The binder covers a surface of a class D sortase where hydrophobic side chains on the strands are bordered by helices and loops bearing polar and charged groups. It is a minibinder of 65 residues, and the first of its three helices lies along this surface. All structures and outcomes here are computed, and none has been tested in the laboratory.

Target sequence: MGGGYTAQSQLTTTNGHFGAVSIGSRGIFAYVYPGATYENMKKGAGHVDGTSAWNGNVSFCGHNRGSWPYFGNLKYVQVGDVVTYKTSLGIRTYRVTFAGRILATDTDVLNPTAGDQITMLTCIANEPAYRFCVIGQEMR

Starting binder: MYSPKLHWLILALDEEKDPENRAKIKKRMRALIKEMEEAGFPKSPEFTGRVREKYDEAKRLIKEQ

Co-folded model of the target and the binder:
Amino acid sequence: MGGGYTAQSQLTTTNGHFGAVSIGSRGIFAYVYPGATYENMKKGAGHVDGTSAWNGNVSFCGHNRGSWPYFGNLKYVQVGDVVTYKTSLGIRTYRVTFAGRILATDTDVLNPTAGDQITMLTCIANEPAYRFCVIGQEMR
Amino acid sequence: MYSPKLHWLILALDEEKDPENRAKIKKRMRALIKEMEEAGFPKSPEFTGRVREKYDEAKRLIKEQ
């Protein structure tokens, strides 16, 4: 069950979202919607189309400021923090292994992975220009 | 895997206001498009749906400035 790829269509969608992601120690909670779009990020986190929805590298975006800053606290996440991701397939926990600034052009964080990984990104540019990226590996 | 990277870069470009940083994002988009074209993606039968959508949008965006 670990690694690989899961199509979003294999997960049950309720009220438009198919999952929820949280980092309770940092006050982060967001429902996960299909697609990283402005409309979805008004409601929660957007799943980056083409990345896995469960097995492998699951990738989500959220706003870090404005009216709906679901990932506003992402910049406070530290290595060792725990991310929880819940879908119709169950609950996975990930230990953060990277938390830091990346350039928008650093697209390799979206690459498929053999193990189960979570990648969380802020989408609004900061000064100096960067996005914040949190990567976690599934806890076993 | 081209589709997730294009999807992200499109979103990142939409949220970027600085002209120099916008140009850097567009440059990365052009590089990915070139890789796709060299791999034969636009002529492939599997060039449909999500991949085609992101490719078409990215090509439009790099032409706008």
């Amino acid at each position: 069950m670990g690694g690989g790829y899961t199509a979003q269509s294999q997960l049950t969608t309720t009220n438009g979202h198919f999952g929820a992601v949280s980092i309770g120690s940092r006050g982060i909670f967001a429902y996960v919607y299909p697609g990283a779009t402005y409309e979805n990020m008004k409601k929660g986190a957007g799943h980056v189309d083409g990345t896995s929805a469960w097995n492998g590298n699951v990738s989500f975006c959220g706003h870090n400021r404005g009216s709906w800053p679901y990932f506003g606290n992402l910049k406070y996440v530290q290595v060792g923090d725990v991310v929880t991701y819940k879908t119709s397939l169950g609950i996975r926990t990930y230990r953060v292994t990277f938390a830091g600034r990346i350039l928008a052009t650093d697209t390799d964080v979206l690459n498929p992975t053999a193990g189960d990984q979570i990648t969380m990104l802020t989408c609004i540019a900061n000064e100096p220009a960067y996005r914040f990226c949190v990567i976690g590996q599934e806890m076993r | 895997m081209y589709s997730p990277k294009l999807h992200w870069l499109i979103l990142a470009l939409d949220e970027e206001k600085d002209p120099e940083n916008r140009a850097k994002i567009k440059k990365r988009m052009r590089a990915l498009i070139k890789e796709m074209e060299e791999a034969g993606f636009p002529k492939s039968p599997e060039f449909t749906g999500r991949v085609r959508e992101k490719y078409d949008e990215a090509k439009r965006l790099i032409k706008e400035q």

Each design mutates the template, meaning the best binder so far, beginning with the starting sequence.

## Design 1

What does Met1→His/Glu15→Val/Glu16→Tyr do to the complex?

Result: The combination is predicted to destabilize it greatly. In the template, binder Met1 rests on target Pro112, binder Glu15 lies against target Cys123 and Ile124, and binder Glu16 forms a salt bridge with target Arg131. The mutant cannot be placed reliably. Losing the charge pair may matter, but these mutations are not separated here.

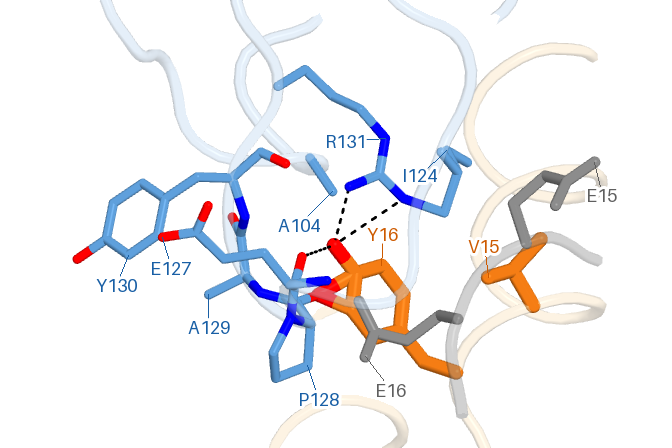
Glu15→Val/Glu16→Tyr, with old side chains in gray, new ones in orange, and target residues including Ile124, Pro128 and Arg131 in blue. Each close-up shows one of several predicted models, with close polar atoms joined by dashes; the text goes by what most predictions agree on, which may be fewer bonds.

## Design 2

How does His7→Ser, in the first helix, fare?

Result: It is predicted to stabilize the complex and becomes the template. Histidine hydrogen-bonds to the backbone of target Ala36 and contacts target Ala36, Val48 and Asp49, whereas serine only grazes Asp49. Binder Met1 gains a contact with target Asn111. The contacts do not readily explain the improvement; perhaps a smaller residue lets the helix settle more comfortably.

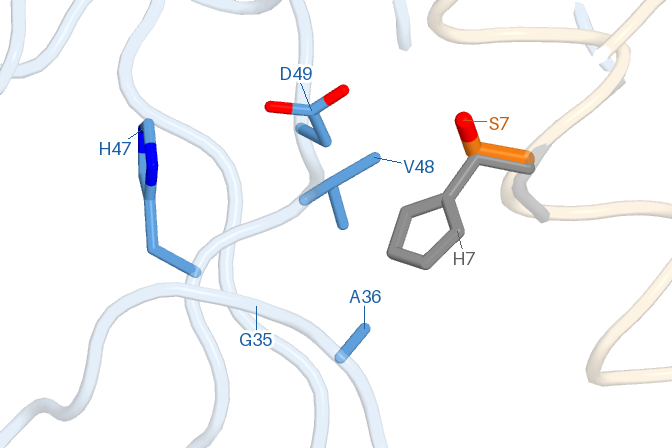
His7→Ser beside target Ala36, Val48 and Asp49.

## Design 3

What follows from exchanging aromatic rings with Trp8→Tyr?

Result: A large destabilization is predicted. From the first helix, tryptophan nestles against target Cys61, Leu110, Leu121, Cys123 and Arg131 and hydrogen-bonds to the backbone of target Ala104. With tyrosine, no dependable binding arrangement emerges. Its single ring probably cannot cover the same surface while making that bond.

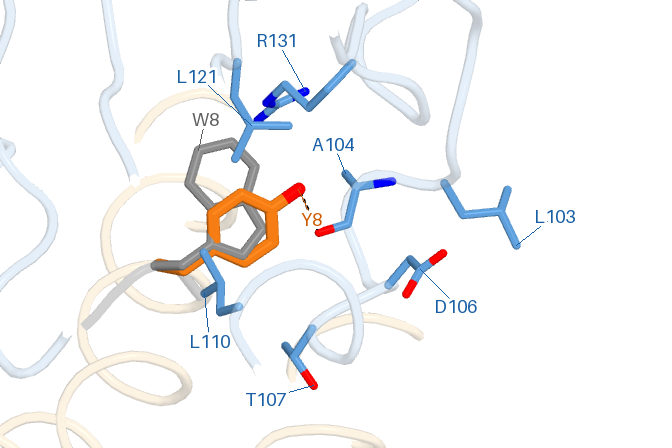
Trp8→Tyr among target Ala104, Leu110, Leu121 and Arg131.

## Design 4

And what about Trp8→His?

Result: This too is predicted to destabilize the complex severely, leaving the binder's position uncertain. Histidine can donate a hydrogen bond from a ring nitrogen, as tryptophan does, but it is smaller and more polar. The target's leucines and cysteines seem to call for the broad indole ring.

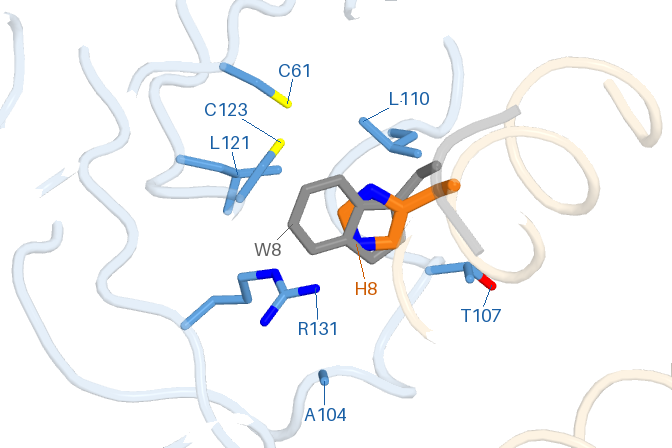
Trp8→His with target Cys61, Leu110, Leu121 and Cys123.

## Design 5

How does the complex respond to Pro4→Phe/Leu11→Ile/Ala12→Gln, all in the first helix?

Result: The prediction is strong destabilization. The template sets Pro4 against target Gly50 and Thr51, and Leu11 against target Ala36, Met41, Cys61 and Cys123, while its Ala12 backbone hydrogen-bonds to target Arg131. The mutant finds no convincing placement. Added bulk or altered branching could crowd this face, though no single mutation can be blamed.

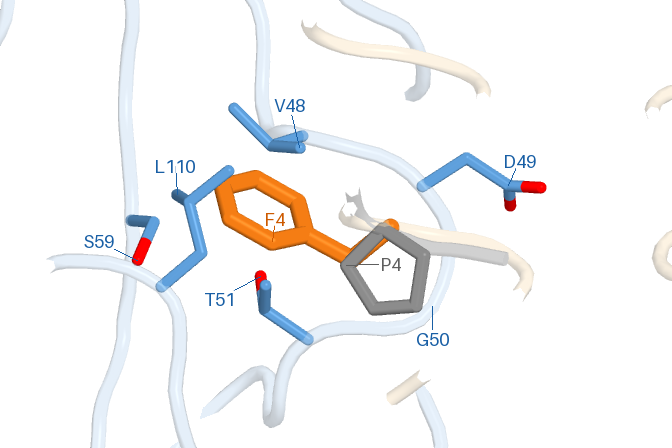
Pro4→Phe, with the variant laid onto the earlier design's pose, near target Gly50, Thr51 and Leu110.

## Design 6

What is the effect of Ser3→Lys/Glu16→Gln/Ile25→Tyr?

Result: Together they are predicted to destabilize the complex greatly. Beforehand, binder Ser3 brushes target Asp49, and binder Ile25, in the second helix, meets target Ala104. Afterward, the docking is too uncertain to read. Glutamine removes the charge that pairs with target Arg131, one possible cause among several.

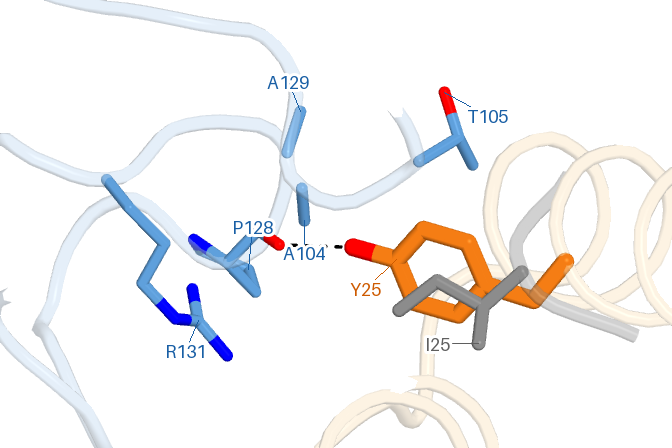
Ile25→Tyr near target Ala104, Thr105 and Arg131.

## Design 7

Where does Pro4→Lys/Leu9→Trp/Leu11→Trp lead?

Result: It leads to a large predicted destabilization. Like Pro4 and Leu11, the template's Leu9 touches the target from the first helix, in its case at Thr107. The mutant has no trustworthy fit. The tryptophans may be too large for spaces that suit leucine, but the lysine could also contribute.

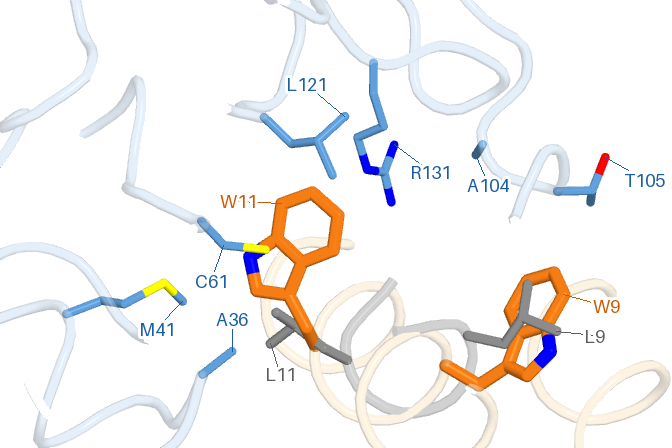
Leu9→Trp/Leu11→Trp with target Ala36, Met41, Cys61 and Thr105.

## Design 8

Does Asp56→Glu, in the third helix, make a difference?

Result: Predicted stability is essentially unchanged, and the template keeps Asp56. Neither residue makes lasting contact with the target, so lengthening the side chain while keeping its charge plausibly leaves the interface alone.

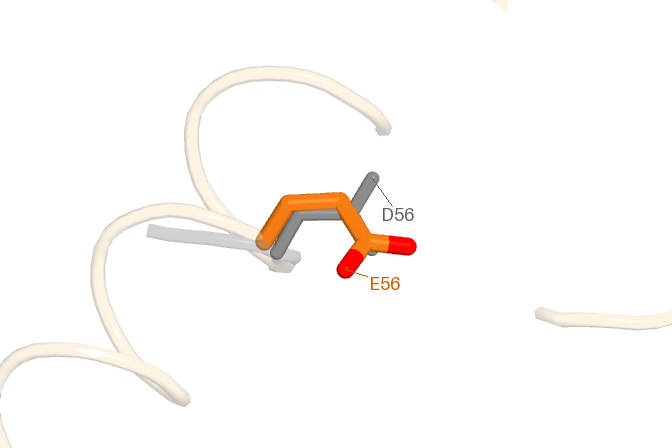
Asp56→Glu, with no target residue close enough to be drawn.

## Design 9

What happens with Lys5→Tyr?

Result: The mutation is predicted to destabilize the complex sharply. This first-helix lysine lies along target Thr107, forms a salt bridge with target Asp108 and hydrogen-bonds to target Asn111. The tyrosine variant cannot be positioned with confidence, perhaps because a rigid, neutral ring replaces a flexible, charged chain.

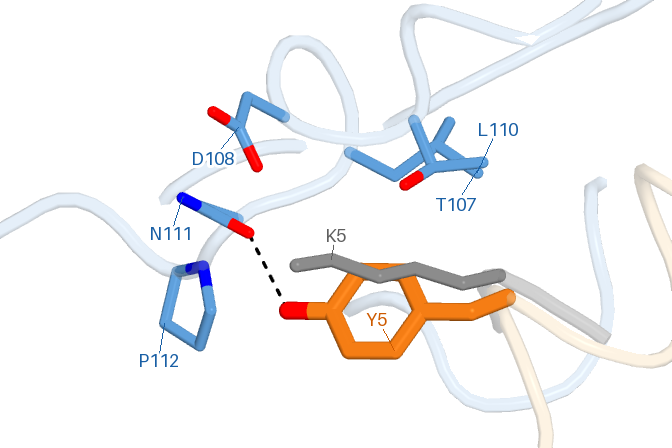
Lys5→Tyr beside target Thr107, Asp108 and Asn111.

## Design 10

How does Lys5→Arg, which keeps the positive charge, compare with the template?

Result: Arginine is also predicted to destabilize the complex greatly, and its contacts cannot be assigned. Charge alone therefore seems insufficient. Lysine's compact amino group may fit by target Asp108 and Asn111 in a way that neither a broad guanidinium group nor a phenol can.

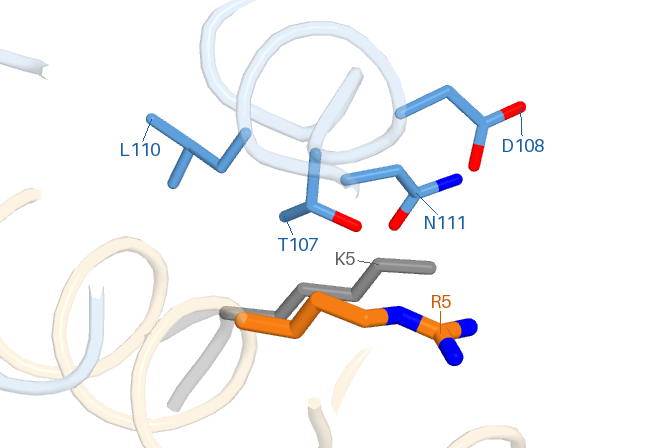
Lys5→Arg beside target Thr107, Asp108 and Asn111.

## Design 11

What does the charge reversal Glu15→Arg bring?

Result: The complex is predicted to be about as stable as before, so the template keeps Glu15. Both residues rest against target Cys123 and Ile124 and make a backbone-to-backbone hydrogen bond with target Ala125. Arginine also reaches target Tyr38, without evident benefit. This position, at the end of the first helix, probably relies on its backbone and aliphatic stem more than its charge.

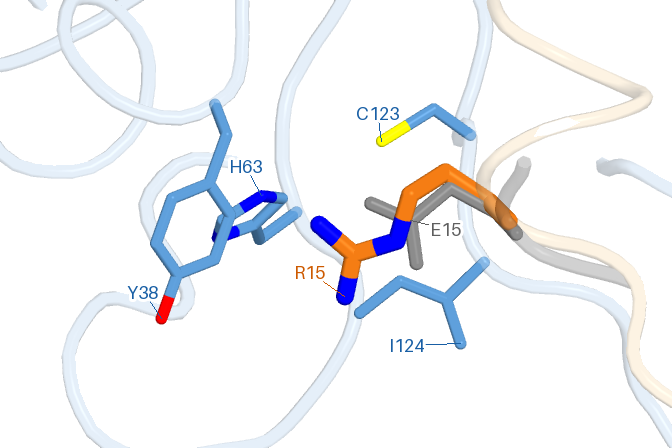
Glu15→Arg with target Tyr38, His63, Cys123 and Ile124.

## Design 12

How does Glu15→Gln/Glu16→Val/Arg28→Lys turn out?

Result: These mutations are predicted to destabilize the complex strongly. Binder Gln15 keeps its packing and hydrogen-bonds to target Arg131 and the Cys123 backbone, but no longer to Ala125. Binder Val16 trades the salt bridge for contact with target Pro128. In the second helix, Lys28 still touches target Thr105 but lacks arginine's hydrogen bond to target Thr107.

Binder Leu11 also loses target Ala36 and Cys61, and binder Ala12 loses its bond to target Arg131. The new hydrogen bonds apparently cannot offset this wider loosening.

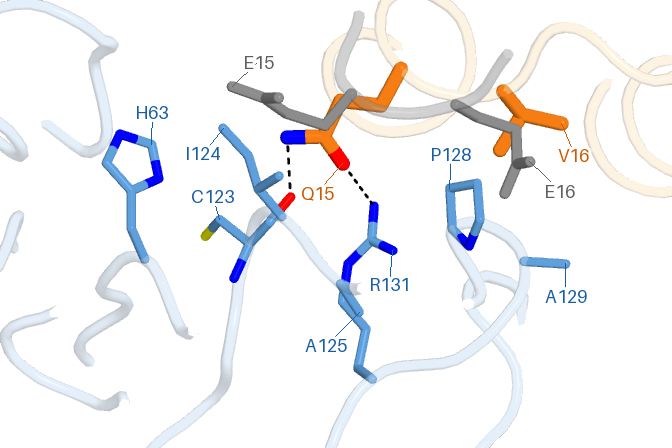
Glu15→Gln/Glu16→Val near target Cys123, Ile124, Pro128 and Arg131.

## Design 13

What comes of Leu11→Ile/Glu15→Val/Arg50→Ala?

Result: Substantial destabilization is predicted. Binder Ile11 retains only target Ala36, and binder Val15 merely skims target Cys123 and Arg131. Ala50, in the third helix, gives up a salt bridge to target Asp49, although binder Ser7 and Lys54 gain contacts there. Isoleucine and valine branch close to the backbone and may reach the strands poorly, but the lost bridge is another candidate.

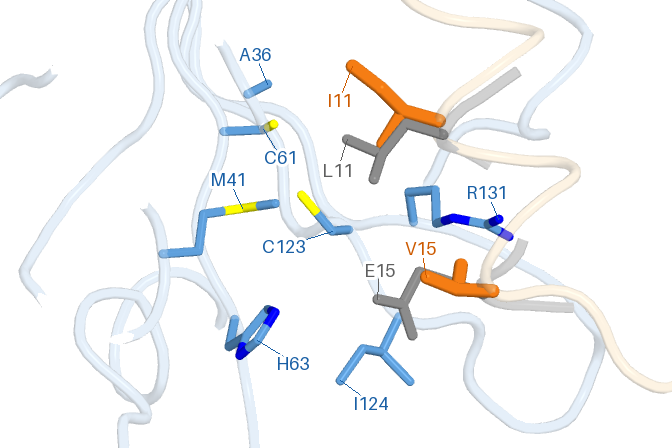
Leu11→Ile/Glu15→Val with target Ala36, Met41, Cys123 and Ile124.

## Design 14

What does Glu16→Ala do on its own?

Result: It is predicted to destabilize the complex greatly. Alanine cannot make this loop residue's salt bridge to target Arg131, and the binder has no reliable placement. This isolates the position and suggests that the charge pair matters, consistent with the earlier combinations carrying tyrosine, glutamine or valine here.

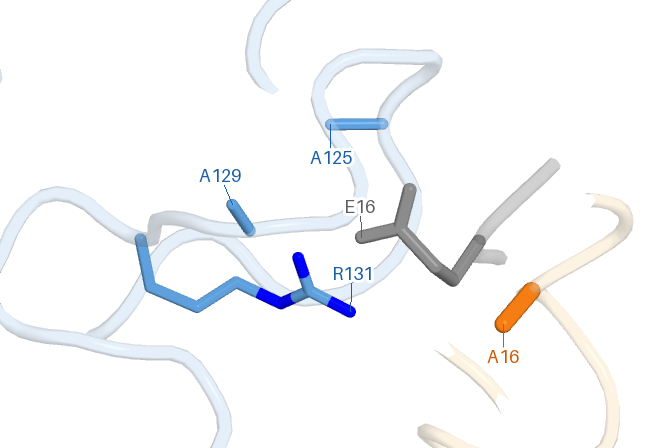
Glu16→Ala near target Ala125, Ala129 and Arg131.

## Design 15

How does the larger hydrophobic side chain of Ala12→Ile fare?

Result: The complex is predicted to be heavily destabilized. Isoleucine touches target Ala104, and binder Leu9 gains target Thr105, but the backbone hydrogen bond to target Arg131 disappears. Binder Trp8 and Glu15 lose target Cys123, and binder Met1 loses target Asn111. The extra bulk probably shifts the helix out of its close fit.

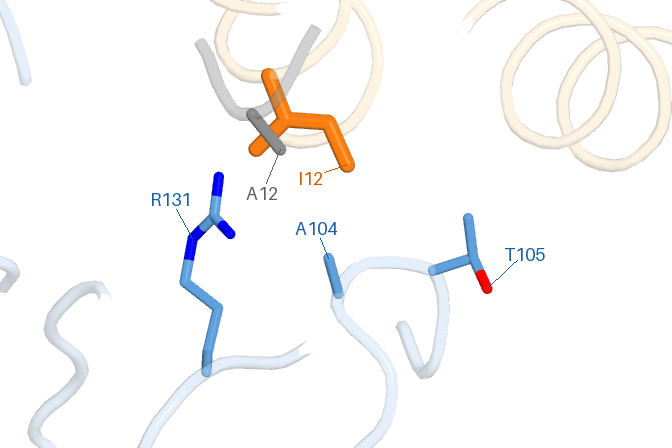
Ala12→Ile beside target Ala104, Thr105 and Arg131.

## Design 16

What is the outcome of Leu9→Asn?

Result: Asparagine is predicted to destabilize the complex severely. Leucine leans on target Thr107, whereas the mutant's binding arrangement is unresolved. A polar amide may be a poor partner for threonine's methyl group, and asparagine also supports a helix less well.

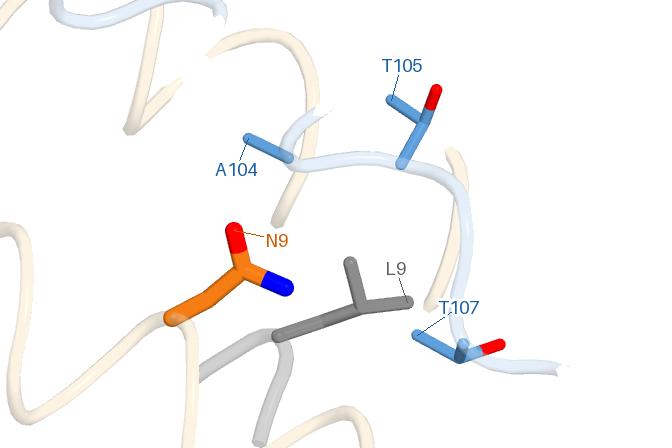
Leu9→Asn near target Ala104, Thr105 and Thr107.

## Design 17

What happens with Met1→Ser/Ser3→Leu/Asn21→Ala?

Result: The combination is predicted to stabilize the complex and becomes the template. Binder Ser1 gives up methionine's contacts with target Leu110, Asn111 and Pro112. Where their predecessors hardly met the target, binder Leu3 now lies on target Asp49 and Gly50, and Ala21, in the second helix, on target Pro128 and Ala129.

Binder Pro4 gains target Leu110, binder Asp18 gains target Pro128, and binder Glu16 adds a hydrogen bond to the backbone of target Ala129. Meanwhile, binder Trp8 loses target Cys123, and binder Glu15 loses its bond to target Ala125. Closer packing against the target's loops may outweigh these losses, though no one mutation can take the credit.

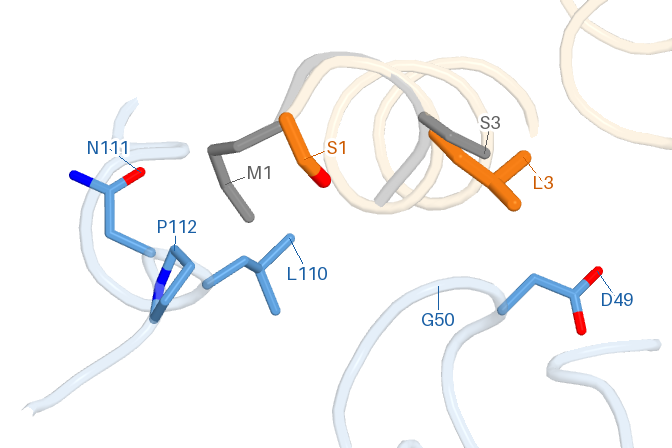
Met1→Ser/Ser3→Leu with target Asp49, Gly50, Leu110 and Pro112.

## What the target wants

The best design overall is design 17, carrying Met1→Ser/Ser3→Leu/His7→Ser/Asn21→Ala. Relative to the start, these mutations are predicted to stabilize the complex greatly, and the interface is modelled with confidence.

Final binder: SYLPKLSWLILALDEEKDPEARAKIKKRMRALIKEMEEAGFPKSPEFTGRVREKYDEAKRLIKEQ

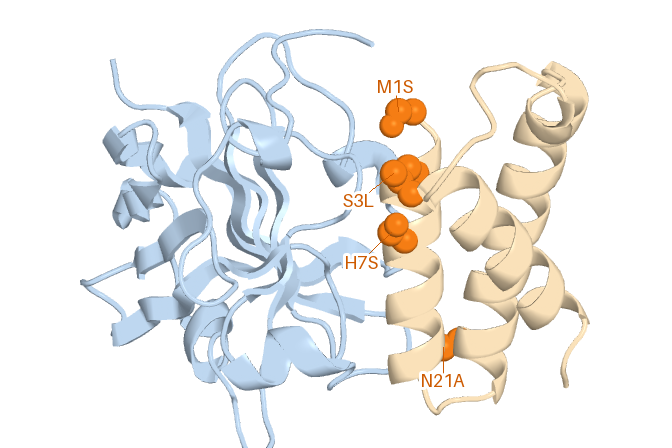
The whole final complex, with the target in pale blue, the binder in pale orange and side chains that differ from the start as orange spheres.

The predictions favor an interface carried by the binder's first helix and the loop after it. Single mutations support a broad Trp8 against target Cys61, Leu110 and Leu121, a nonpolar Leu9 on target Thr107, and a small Ala12 whose backbone can approach target Arg131. They also support specific charge pairs, binder Lys5 with target Asp108 and binder Glu16 with target Arg131, and prefer serine to histidine at binder position 7.

Less certainly, because the evidence comes from combinations, they favor keeping binder Pro4, Leu11, Ile25, Arg28 and Arg50, and placing nonpolar Leu3 and Ala21 against the target's loops. Binder position 15 accepts glutamate or arginine, and position 56 either acid.

The predictions argue against shrinking the ring at binder position 8, putting asparagine at 9, enlarging 12 or removing the charge at 16. Even lysine to arginine at position 5 is strongly disfavored, which suggests that this surface selects for side-chain shape as well as chemistry.